# Substitutions in a minibinder against an SRPBCC family protein

The target is an SRPBCC family protein from Actinomycetota.

Target sequence: MRLMPVRLRMRARLDAPPAAVWAILADWERYPEWMPDVAWVRALGPERGEGMRLAVRTKVLGIPLVTDEMVIGGWDPPRRMAIEHRGLVEGPAEWLVEPADGGSVFTWNEELRMPPPILGAVALLAYSPILRWTFRRSIENLRRLVRPAP

Starting minibinder: MTPKEMMKLMMLAAKKIENGDDDSLEELLEVVISFFKALNKDDDDDDEFEVTLKLNANGKDEVITFSFR

Co-folded model of the target and the binder:
Amino acid sequence: MRLMPVRLRMRARLDAPPAAVWAILADWERYPEWMPDVAWVRALGPERGEGMRLAVRTKVLGIPLVTDEMVIGGWDPPRRMAIEHRGLVEGPAEWLVEPADGGSVFTWNEELRMPPPILGAVALLAYSPILRWTFRRSIENLRRLVRPAP
Amino acid sequence: MTPKEMMKLMMLAAKKIENGDDDSLEELLEVVISFFKALNKDDDDDDEFEVTLKLNANGKDEVITFSFR
Repeated sequence: MRLMPVRLRMRARLDAPPAAVWAILADWERYPEWMPDVAWVRALGPERGEGMRLAVRTKVLGIPLVTDEMVIGGWDPPRRMAIEHRGLVEGPAEWLVEPADGGSVFTWNEELRMPPPILGAVALLAYSPILRWTFRRSIENLRRLVRPAP
Repeated sequence: MTPKEMMKLMMLAAKKIENGDDDSLEELLEVVISFFKALNKDDDDDDEFEVTLKLNANGKDEVITFSFR
């Protein structure tokens, strides 16, 4: 039986041009600063941009419990980063940054799979309110990092 | 029924389907819909969040999308 995906999408307006947003998205050492479910990040080799591999220690309900491997499969600055999760939770993810009236629209897509096929999908679905909170917090933090001070 | 009780029913139905009881699919779908209705009562955030589940059982694809606005 194939793993059943759970798809998540977050879309938000950012008050910064795509290049400024991209500078934060590409700066993987700062991921723990704005993504509350990230405890630490480490590069797993010399590759940067497309082909870069990252070990990402991920918090579950506030506890650093799962280490994900993120592999960058697409690198199109400042518009698009394609990411593949290769840990307990697997699947493609995507960050899109589109220009919009002097700012940007940021889209965060995830297609998550976890074994076993049905129970794993339902567990992800039951956890999705926590994922929503995490994505919202991440977006709010990102919005602050890219916004000029008044 | 509380969101905690709904989560238990979702997991139970998912276990039954995992073990070959495809007849529990209708029960799962009903509880999932109720779960997200209970969570999606009040949302004044301008940002969009969507969750989509695709189930395949007995060759039928069922797609459910929930949006939080």

All structures and effects on binding described here were computed, and none was measured in a laboratory.

## Mutant 1: D43E

The binder's loop residue Asp43 formed a salt bridge with target Arg132. Lengthening it to glutamate left predicted binding essentially unchanged, so the starting design was retained. Glu43 made no steady target contact, suggesting that this bridge contributed little.

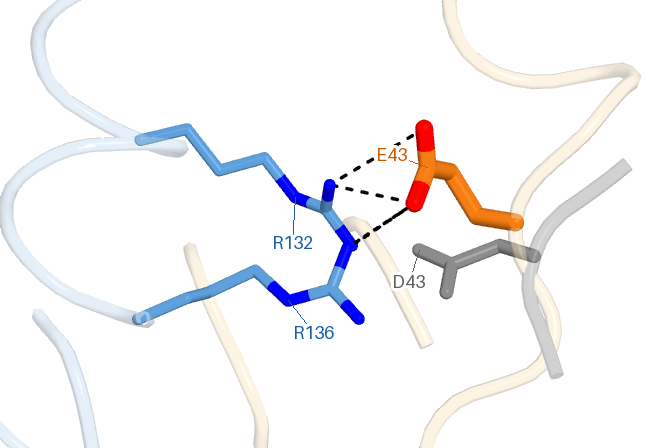
D43E near target Arg132 and Arg136, with the old side chain in gray, the new one in orange and target residues in blue. Dashes in these pictures mark polar contacts in a single prediction; some don't hold up in repeat predictions, and the text doesn't count them.

## Mutant 2: N40H

Asn40, in the same binder loop, had no steady contact with the target. With histidine there, the mutant ranked about the same and was not kept. His40 found no lasting partner either.

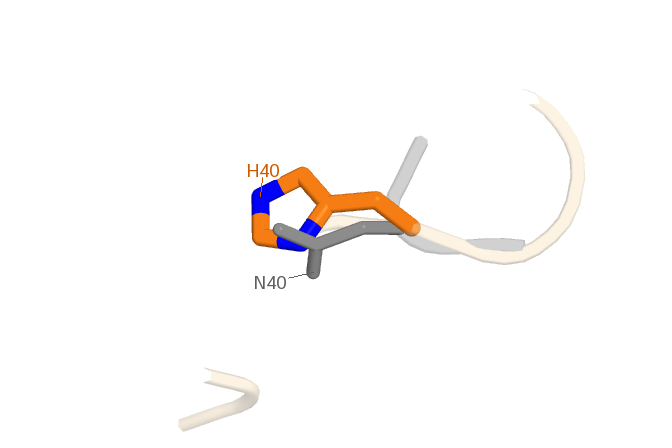
N40H, with no target residue close enough to be drawn.

## Mutant 3: F35K, D43S, T52A

Phe35, in the binder's second helix, rested against target Ala126 and Pro129. Asp43 paired with target Arg132, and Thr52, in the binder's first strand, shared a backbone hydrogen bond with target Arg7.

Predicted binding was greatly reduced, and the mutant could not be placed reliably. A charged lysine on a nonpolar patch is a plausible cause, though the three substitutions were not separated.

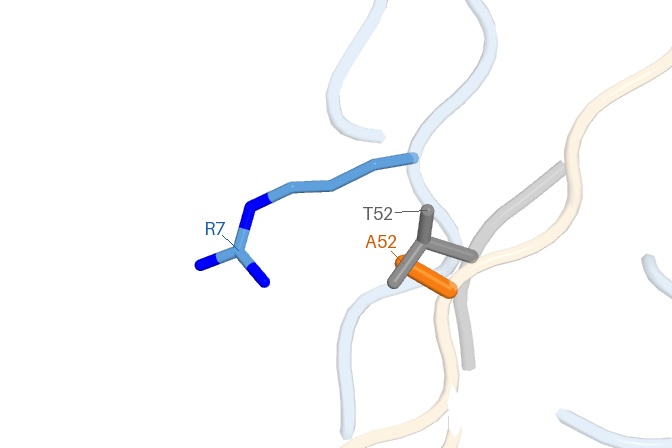
T52A beside target Arg7, laid onto the earlier design's pose.

## Mutant 4: L28M, L39V, D45N

In the binder's second helix, Leu28 touched target Val122 and Leu39 touched target Pro129. Loop residue Asp45 lay against target Arg136 in a salt bridge.

The mutant ranked worse, with no dependable binding geometry. Valine is shorter than leucine and less suited to helices, which may have mattered, but either other substitution could have contributed.

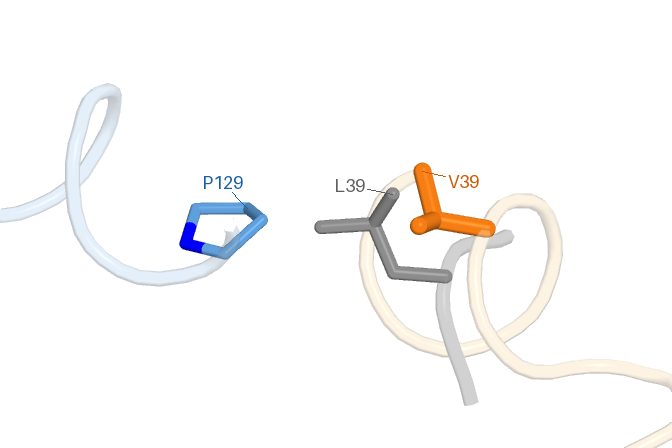
L39V beside target Pro129, superposed on the earlier design's pose.

## Mutant 5: M10V

Met10, in the binder's first helix, packed against target Val122 and Ala126. Valine alone was predicted to impair binding severely, leaving the binder's placement uncertain. Hydrophobicity was evidently not enough: a short, branched side chain probably could not fill the space that flexible methionine occupied.

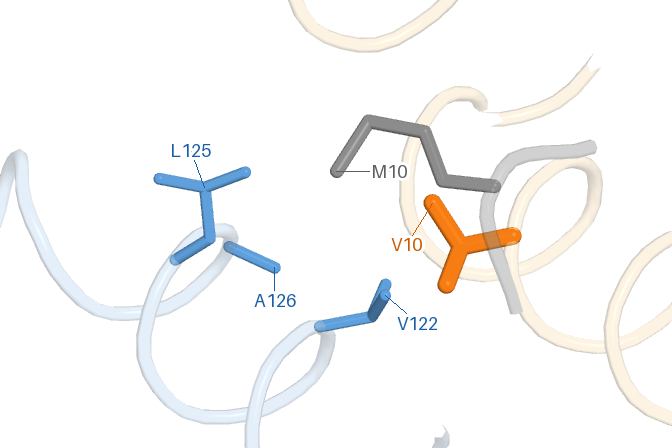
M10V with target Val122, Leu125 and Ala126, laid onto the earlier design's pose.

## Mutant 6: M7I, M11V

In the same binder helix, Met7 touched target Ala126, while Met11 covered target Leu119, Val122 and Ala123. Replacing both left predicted binding unchanged, and neither substitution was adopted.

Ile7 still reached Ala126, but Val11 kept only Leu119. Binder Met10 lost Ala126, while binder Glu18 and Leu55 gained packing on target Leu119 and Met4, respectively. These small shifts may have cancelled out.

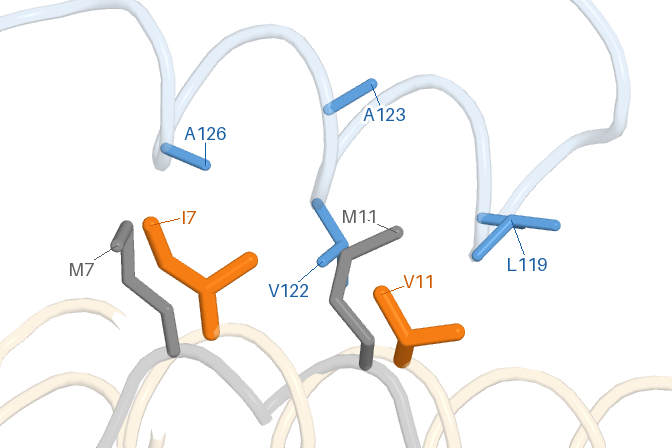
M11V and M7I with target Leu119, Val122, Ala123 and Ala126.

## Mutant 7: E18P, F49S, F68Y

Glu18, in the binder's first helix, touched target Pro116, Pro117 and Ile118 and hydrogen-bonded to the backbone of Ile118 and Leu119. Binder strand residue Phe49 contacted target Met10, Arg132 and Phe135, and Phe68, in the second strand, also lay on Arg132.

The modelled interface deteriorated sharply, and no trustworthy pose emerged. Proline cannot make glutamate's side-chain hydrogen bonds, and serine offers little of phenylalanine's surface, so either could explain the loss.

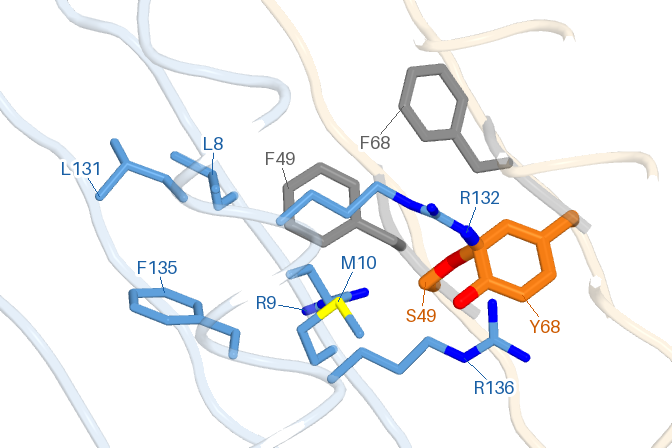
F49S and F68Y with target residues including Met10, Arg132 and Phe135.

## Mutant 8: F36M, N40H

Phe36, in the binder's second helix, packed against target Leu125, while Asn40 had no steady partner. Predicted binding improved, making this the best design so far.

Met36 only grazed target Leu125 and Ser128, but His40 now lay against target Pro129 and Arg132. Elsewhere, binder Asp43 gained a salt bridge to target Arg136, Glu48 packed on target Arg11, and Leu55 reached target Met4. Because N40H alone had been neutral, the more flexible methionine may have let histidine settle in, although F36M was never tested alone.

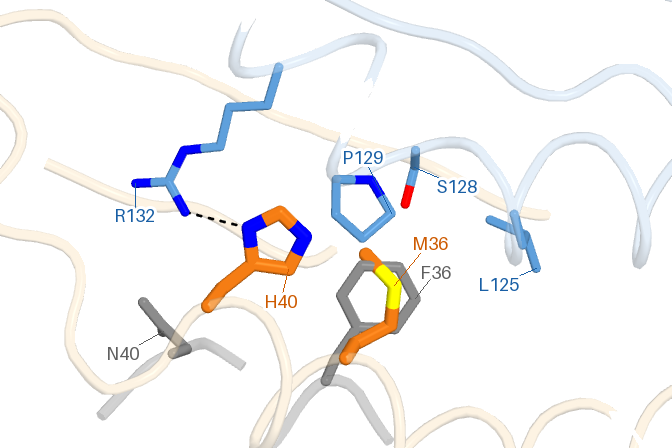
N40H and F36M with target Leu125, Ser128, Pro129 and Arg132.

## Mutant 9: A14P, D45E, L53H

Ala14, in the binder's first helix, nestled against target Ile118, Leu119 and Val122. Binder Asp45 paired with target Arg136, and Leu53, in the first strand, touched target Leu125.

Predicted binding was much weaker, without a reliable pose. Proline could have distorted the helix, and histidine brought polarity to a nonpolar contact, but their effects cannot be told apart.

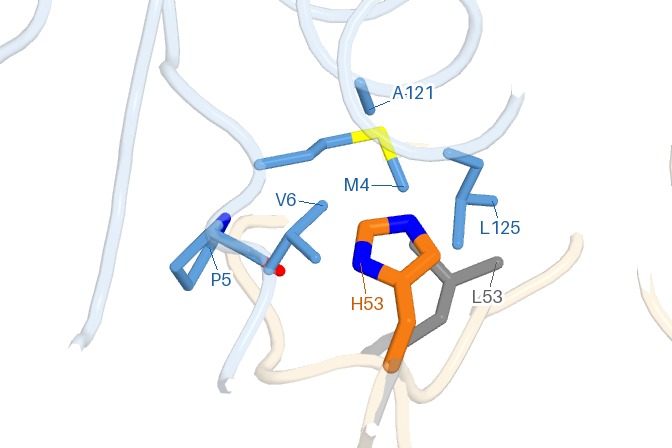
L53H with target residues including Val6, Ala121 and Leu125.

## Mutant 10: A14Q, L39N

Both substitutions put amides at nonpolar contacts: binder Ala14 faced target Ile118, Leu119 and Val122, and binder Leu39 faced target Pro129. The mutant ranked far worse and could not be positioned with confidence. Glutamine may have crowded alanine's small space, and burying either amide without a hydrogen-bond partner would be costly.

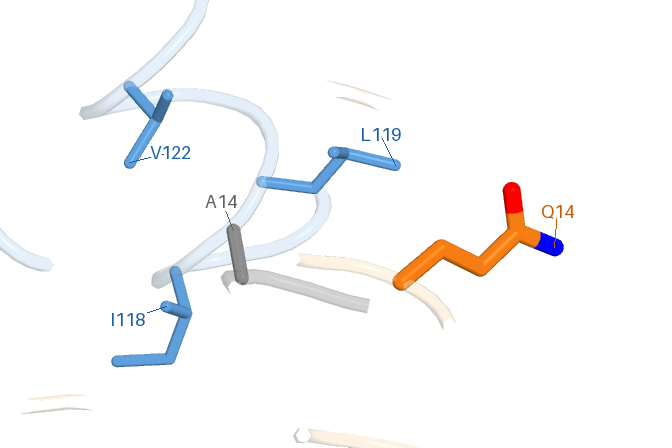
A14Q with target Ile118, Leu119 and Val122, superposed on the earlier design's pose.

## Mutant 11: F35Y

Binder Phe35 lay across target Ala126 and Pro129, and tyrosine added just a hydroxyl. The modelled interface improved, and the substitution was carried forward.

Tyr35 kept both contacts and hydrogen-bonded to the backbone of Ala126, while binder Met36 packed more fully on target Leu125. The likely benefit was a new polar anchor that cost none of the ring's packing.

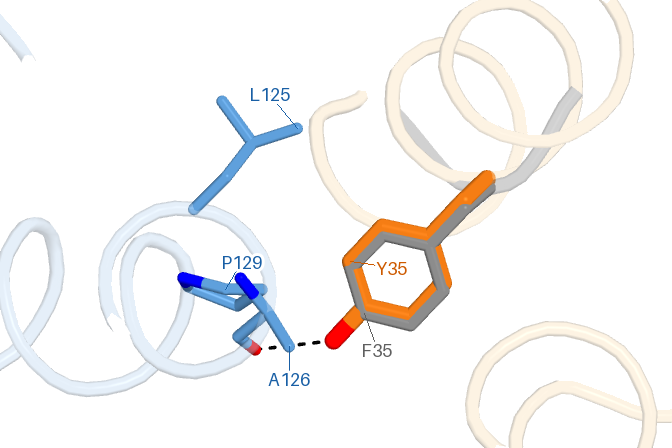
F35Y with target Leu125, Ala126 and Pro129.

## Mutant 12: E18V, F49Q

Binder Glu18 contacted target Pro116 to Ile118 and hydrogen-bonded to the backbone of Ile118 and Leu119. Binder Phe49 sat among target Leu8, Met10, Arg132 and Phe135.

Predicted binding was sharply reduced, with no convincing pose. Each substitution reversed its site's chemistry, removing a hydrogen-bond acceptor at one and making an aromatic contact polar at the other. Either might have been enough.

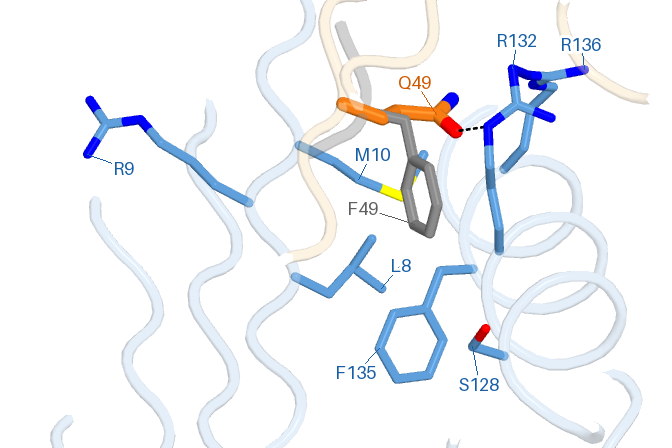
F49Q with target residues including Leu8, Met10, Arg132 and Phe135.

## Mutant 13: K15R, H40D

Lys15, in the binder's first helix, only brushed target Leu119. Binder His40 hydrogen-bonded to target Ser128 and packed against Ser128, Pro129 and Arg132. The pair of substitutions was predicted to impair binding.

Arg15 stayed marginal, whereas Asp40 made no steady contact despite the nearby arginine. Binder Lys41 also lost a backbone hydrogen bond to Arg132, and Phe49 lost target Leu8. This suggests that histidine's ring suited the site better than a negative charge.

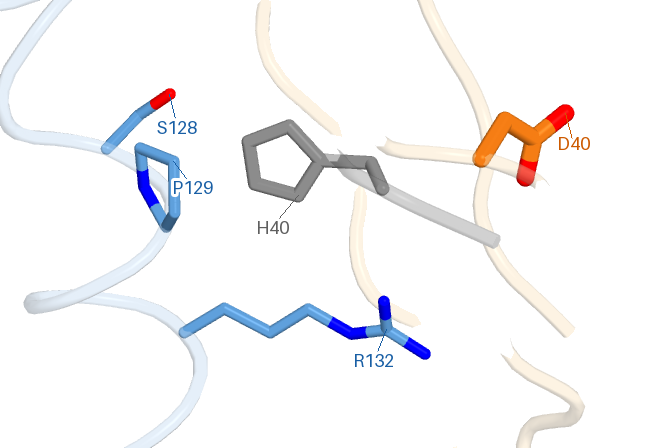
H40D with target Ser128, Pro129 and Arg132.

## Mutant 14: E18D

Binder Glu18, which touched target Pro116 to Ile118 and bonded to the backbone of Ile118 and Leu119, was shortened by one carbon. Predicted binding was unchanged, and the best design so far stood.

Asp18 lost Pro117 but kept both hydrogen bonds, so the carboxylate seemed to matter more than its reach. Binder Met10 gained target Val122, while Tyr35 lost target Pro129.

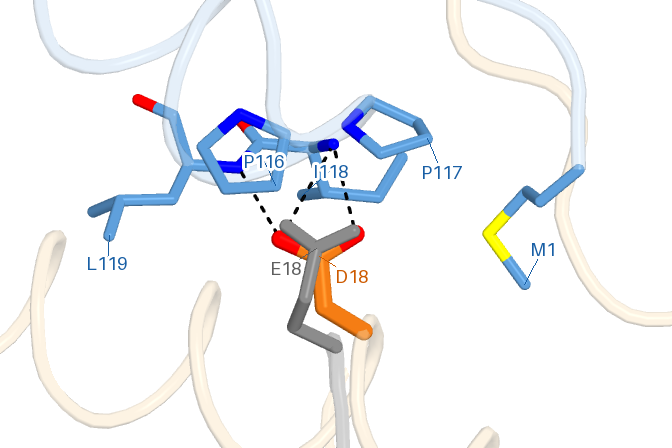
E18D with target Met1 and Pro116 to Leu119.

## Mutant 15: F49I

Binder Phe49, set among target Leu8, Met10, Arg132 and Phe135, became isoleucine. The mutant ranked far worse, and its placement was unreliable. Since this single substitution preserved hydrophobicity, the site probably needed the size and flat shape of a ring, consistent with the earlier mutants carrying serine or glutamine there.

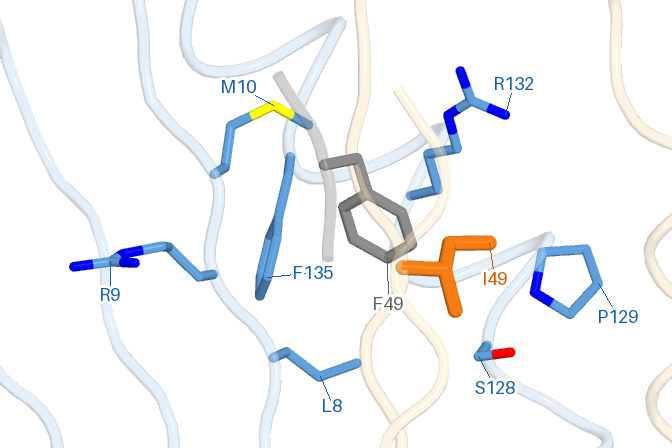
F49I with target residues including Leu8, Met10, Arg132 and Phe135, laid onto the earlier design's pose.

## Mutant 16: M7I, E18D, D45S

Binder Met7 was in slight contact with target Ala126, Glu18 bonded to the backbone of target Ile118 and Leu119, and Asp45 packed and paired with target Arg136. Predicted binding was stronger, and all three substitutions were kept.

Ile7 packed on Ala126, Asp18 preserved the hydrogen bonds, and Ser45 gave up the salt bridge, scarcely reaching Arg136. These contacts do not clearly explain the gain, and no one substitution can be credited, particularly as E18D alone had been neutral.

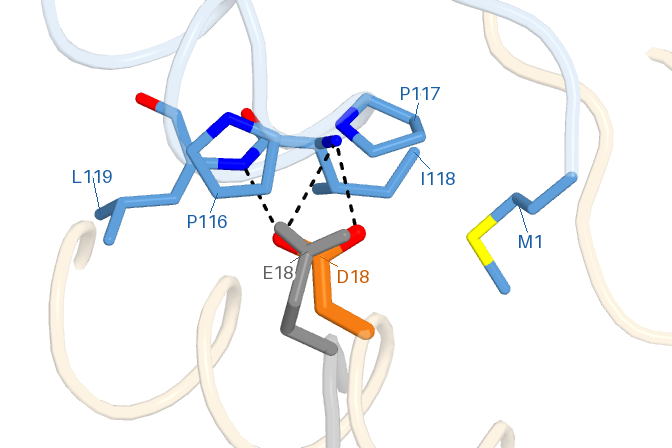
E18D with target Met1, Pro116, Pro117, Ile118 and Leu119.

## Mutant 17: K41P

Binder loop residue Lys41 made a backbone hydrogen bond to target Arg132. With proline, the mutant ranked about the same and was set aside. The bond survived, presumably through the carbonyl, which proline also has, and binder Glu48 picked up packing on target Arg11. The lysine side chain appeared dispensable.

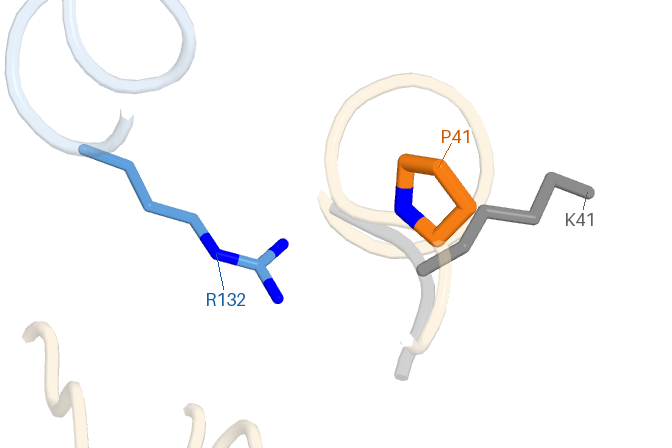
K41P beside target Arg132.

## Mutant 18: M36Q, E48Q, F68Y

Binder Met36 packed on target Leu125, Glu48 shared a backbone hydrogen bond with target Arg11, and Phe68 lay against target Arg132. The modelled interface deteriorated.

Gln36 made no steady contact, Gln48 kept the backbone bond, and Tyr68 retained Arg132 while packing on and hydrogen-bonding to target Ser128. Binder His40 lost Ser128, Tyr35 traded target Pro129 for Leu125, Phe49 gained target Leu131, and Lys41 came close to the like-charged Arg132. Tyr68 may have merely displaced His40's bond, leaving the lost packing at position 36 uncompensated.

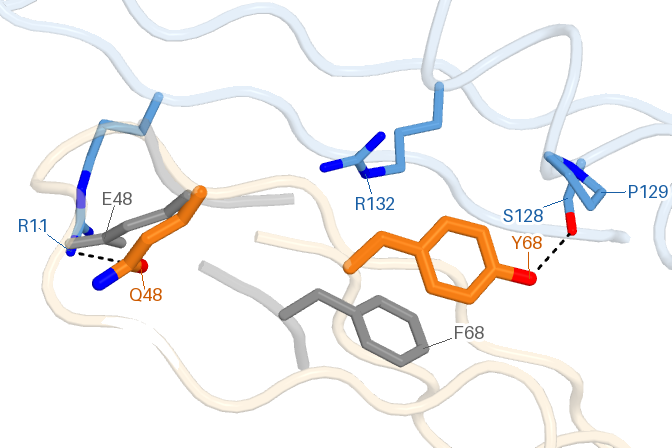
F68Y and E48Q with target Arg11, Ser128, Pro129 and Arg132.

## Mutant 19: D43E, N56T

Binder Asp43 now formed its salt bridge with target Arg136, and Asn56, in the first strand, touched target Met4. Predicted binding improved, and both substitutions were retained.

Glu43 and Thr56 kept those partners, while binder His40 gained a hydrogen bond to target Arg132 and Glu48 packed on target Arg11. Glutamate's reach may have suited the altered loop, although D43E had been neutral in the starting design. Threonine's preference for strands could equally have helped.

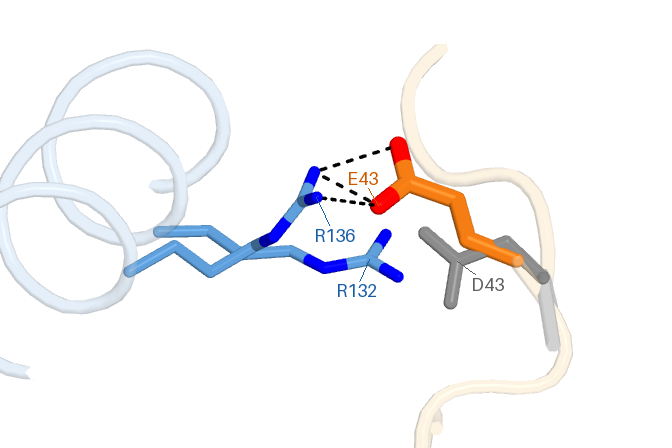
D43E with target Arg132 and Arg136.

## The best design and what this target wants

Mutant 19 was the best overall, carrying M7I, E18D, F35Y, F36M, N40H, D43E, D45S and N56T. It ranked far better than the start, with a confidently predicted interface.

Final minibinder: MTPKEMIKLMMLAAKKIDNGDDDSLEELLEVVISYMKALHKDEDSDDEFEVTLKLTANGKDEVITFSFR

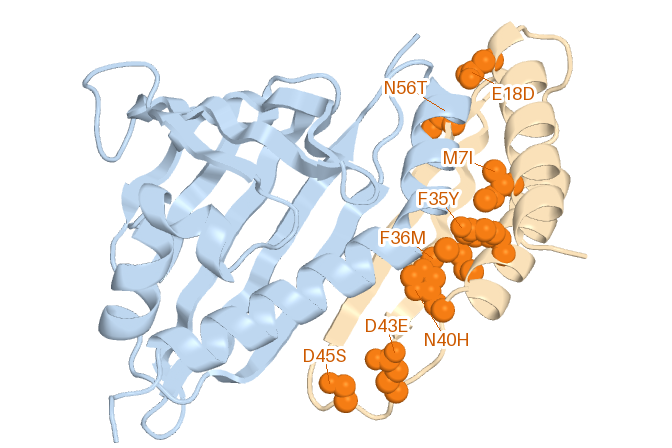
The final complex, with the target in pale blue, the binder in pale orange and side chains that differ from the start as orange spheres.

The predictions favored nonpolar coverage of the target's helical surface from Ile118 to Pro129. On the binder, this meant a long side chain at Met10, probably a small one at Ala14, and hydrophobic residues at positions 11, 17, 28, 32, 36, 39 and 53. Polar groups fitted where they had partners: a carboxylate at 18 for the backbone of target Ile118 and Leu119, Tyr35 for the backbone of target Ala126, and His40, alongside Met36, for target Ser128 and Arg132.

Binder residues 48, 50 and 52 paired through their backbones with target Arg11, Arg9 and Arg7, and Phe49 appeared to need its aromatic ring. Binder Glu43 and Asp47 met target Arg136 and Arg143, although the salt bridge from position 45 was expendable.

The predictions argued most directly against smaller, branched replacements for binder Met10 and Phe49. Combined substitutions also cautioned against proline in the first helix, polar side chains at nonpolar contacts, and aspartate in place of His40.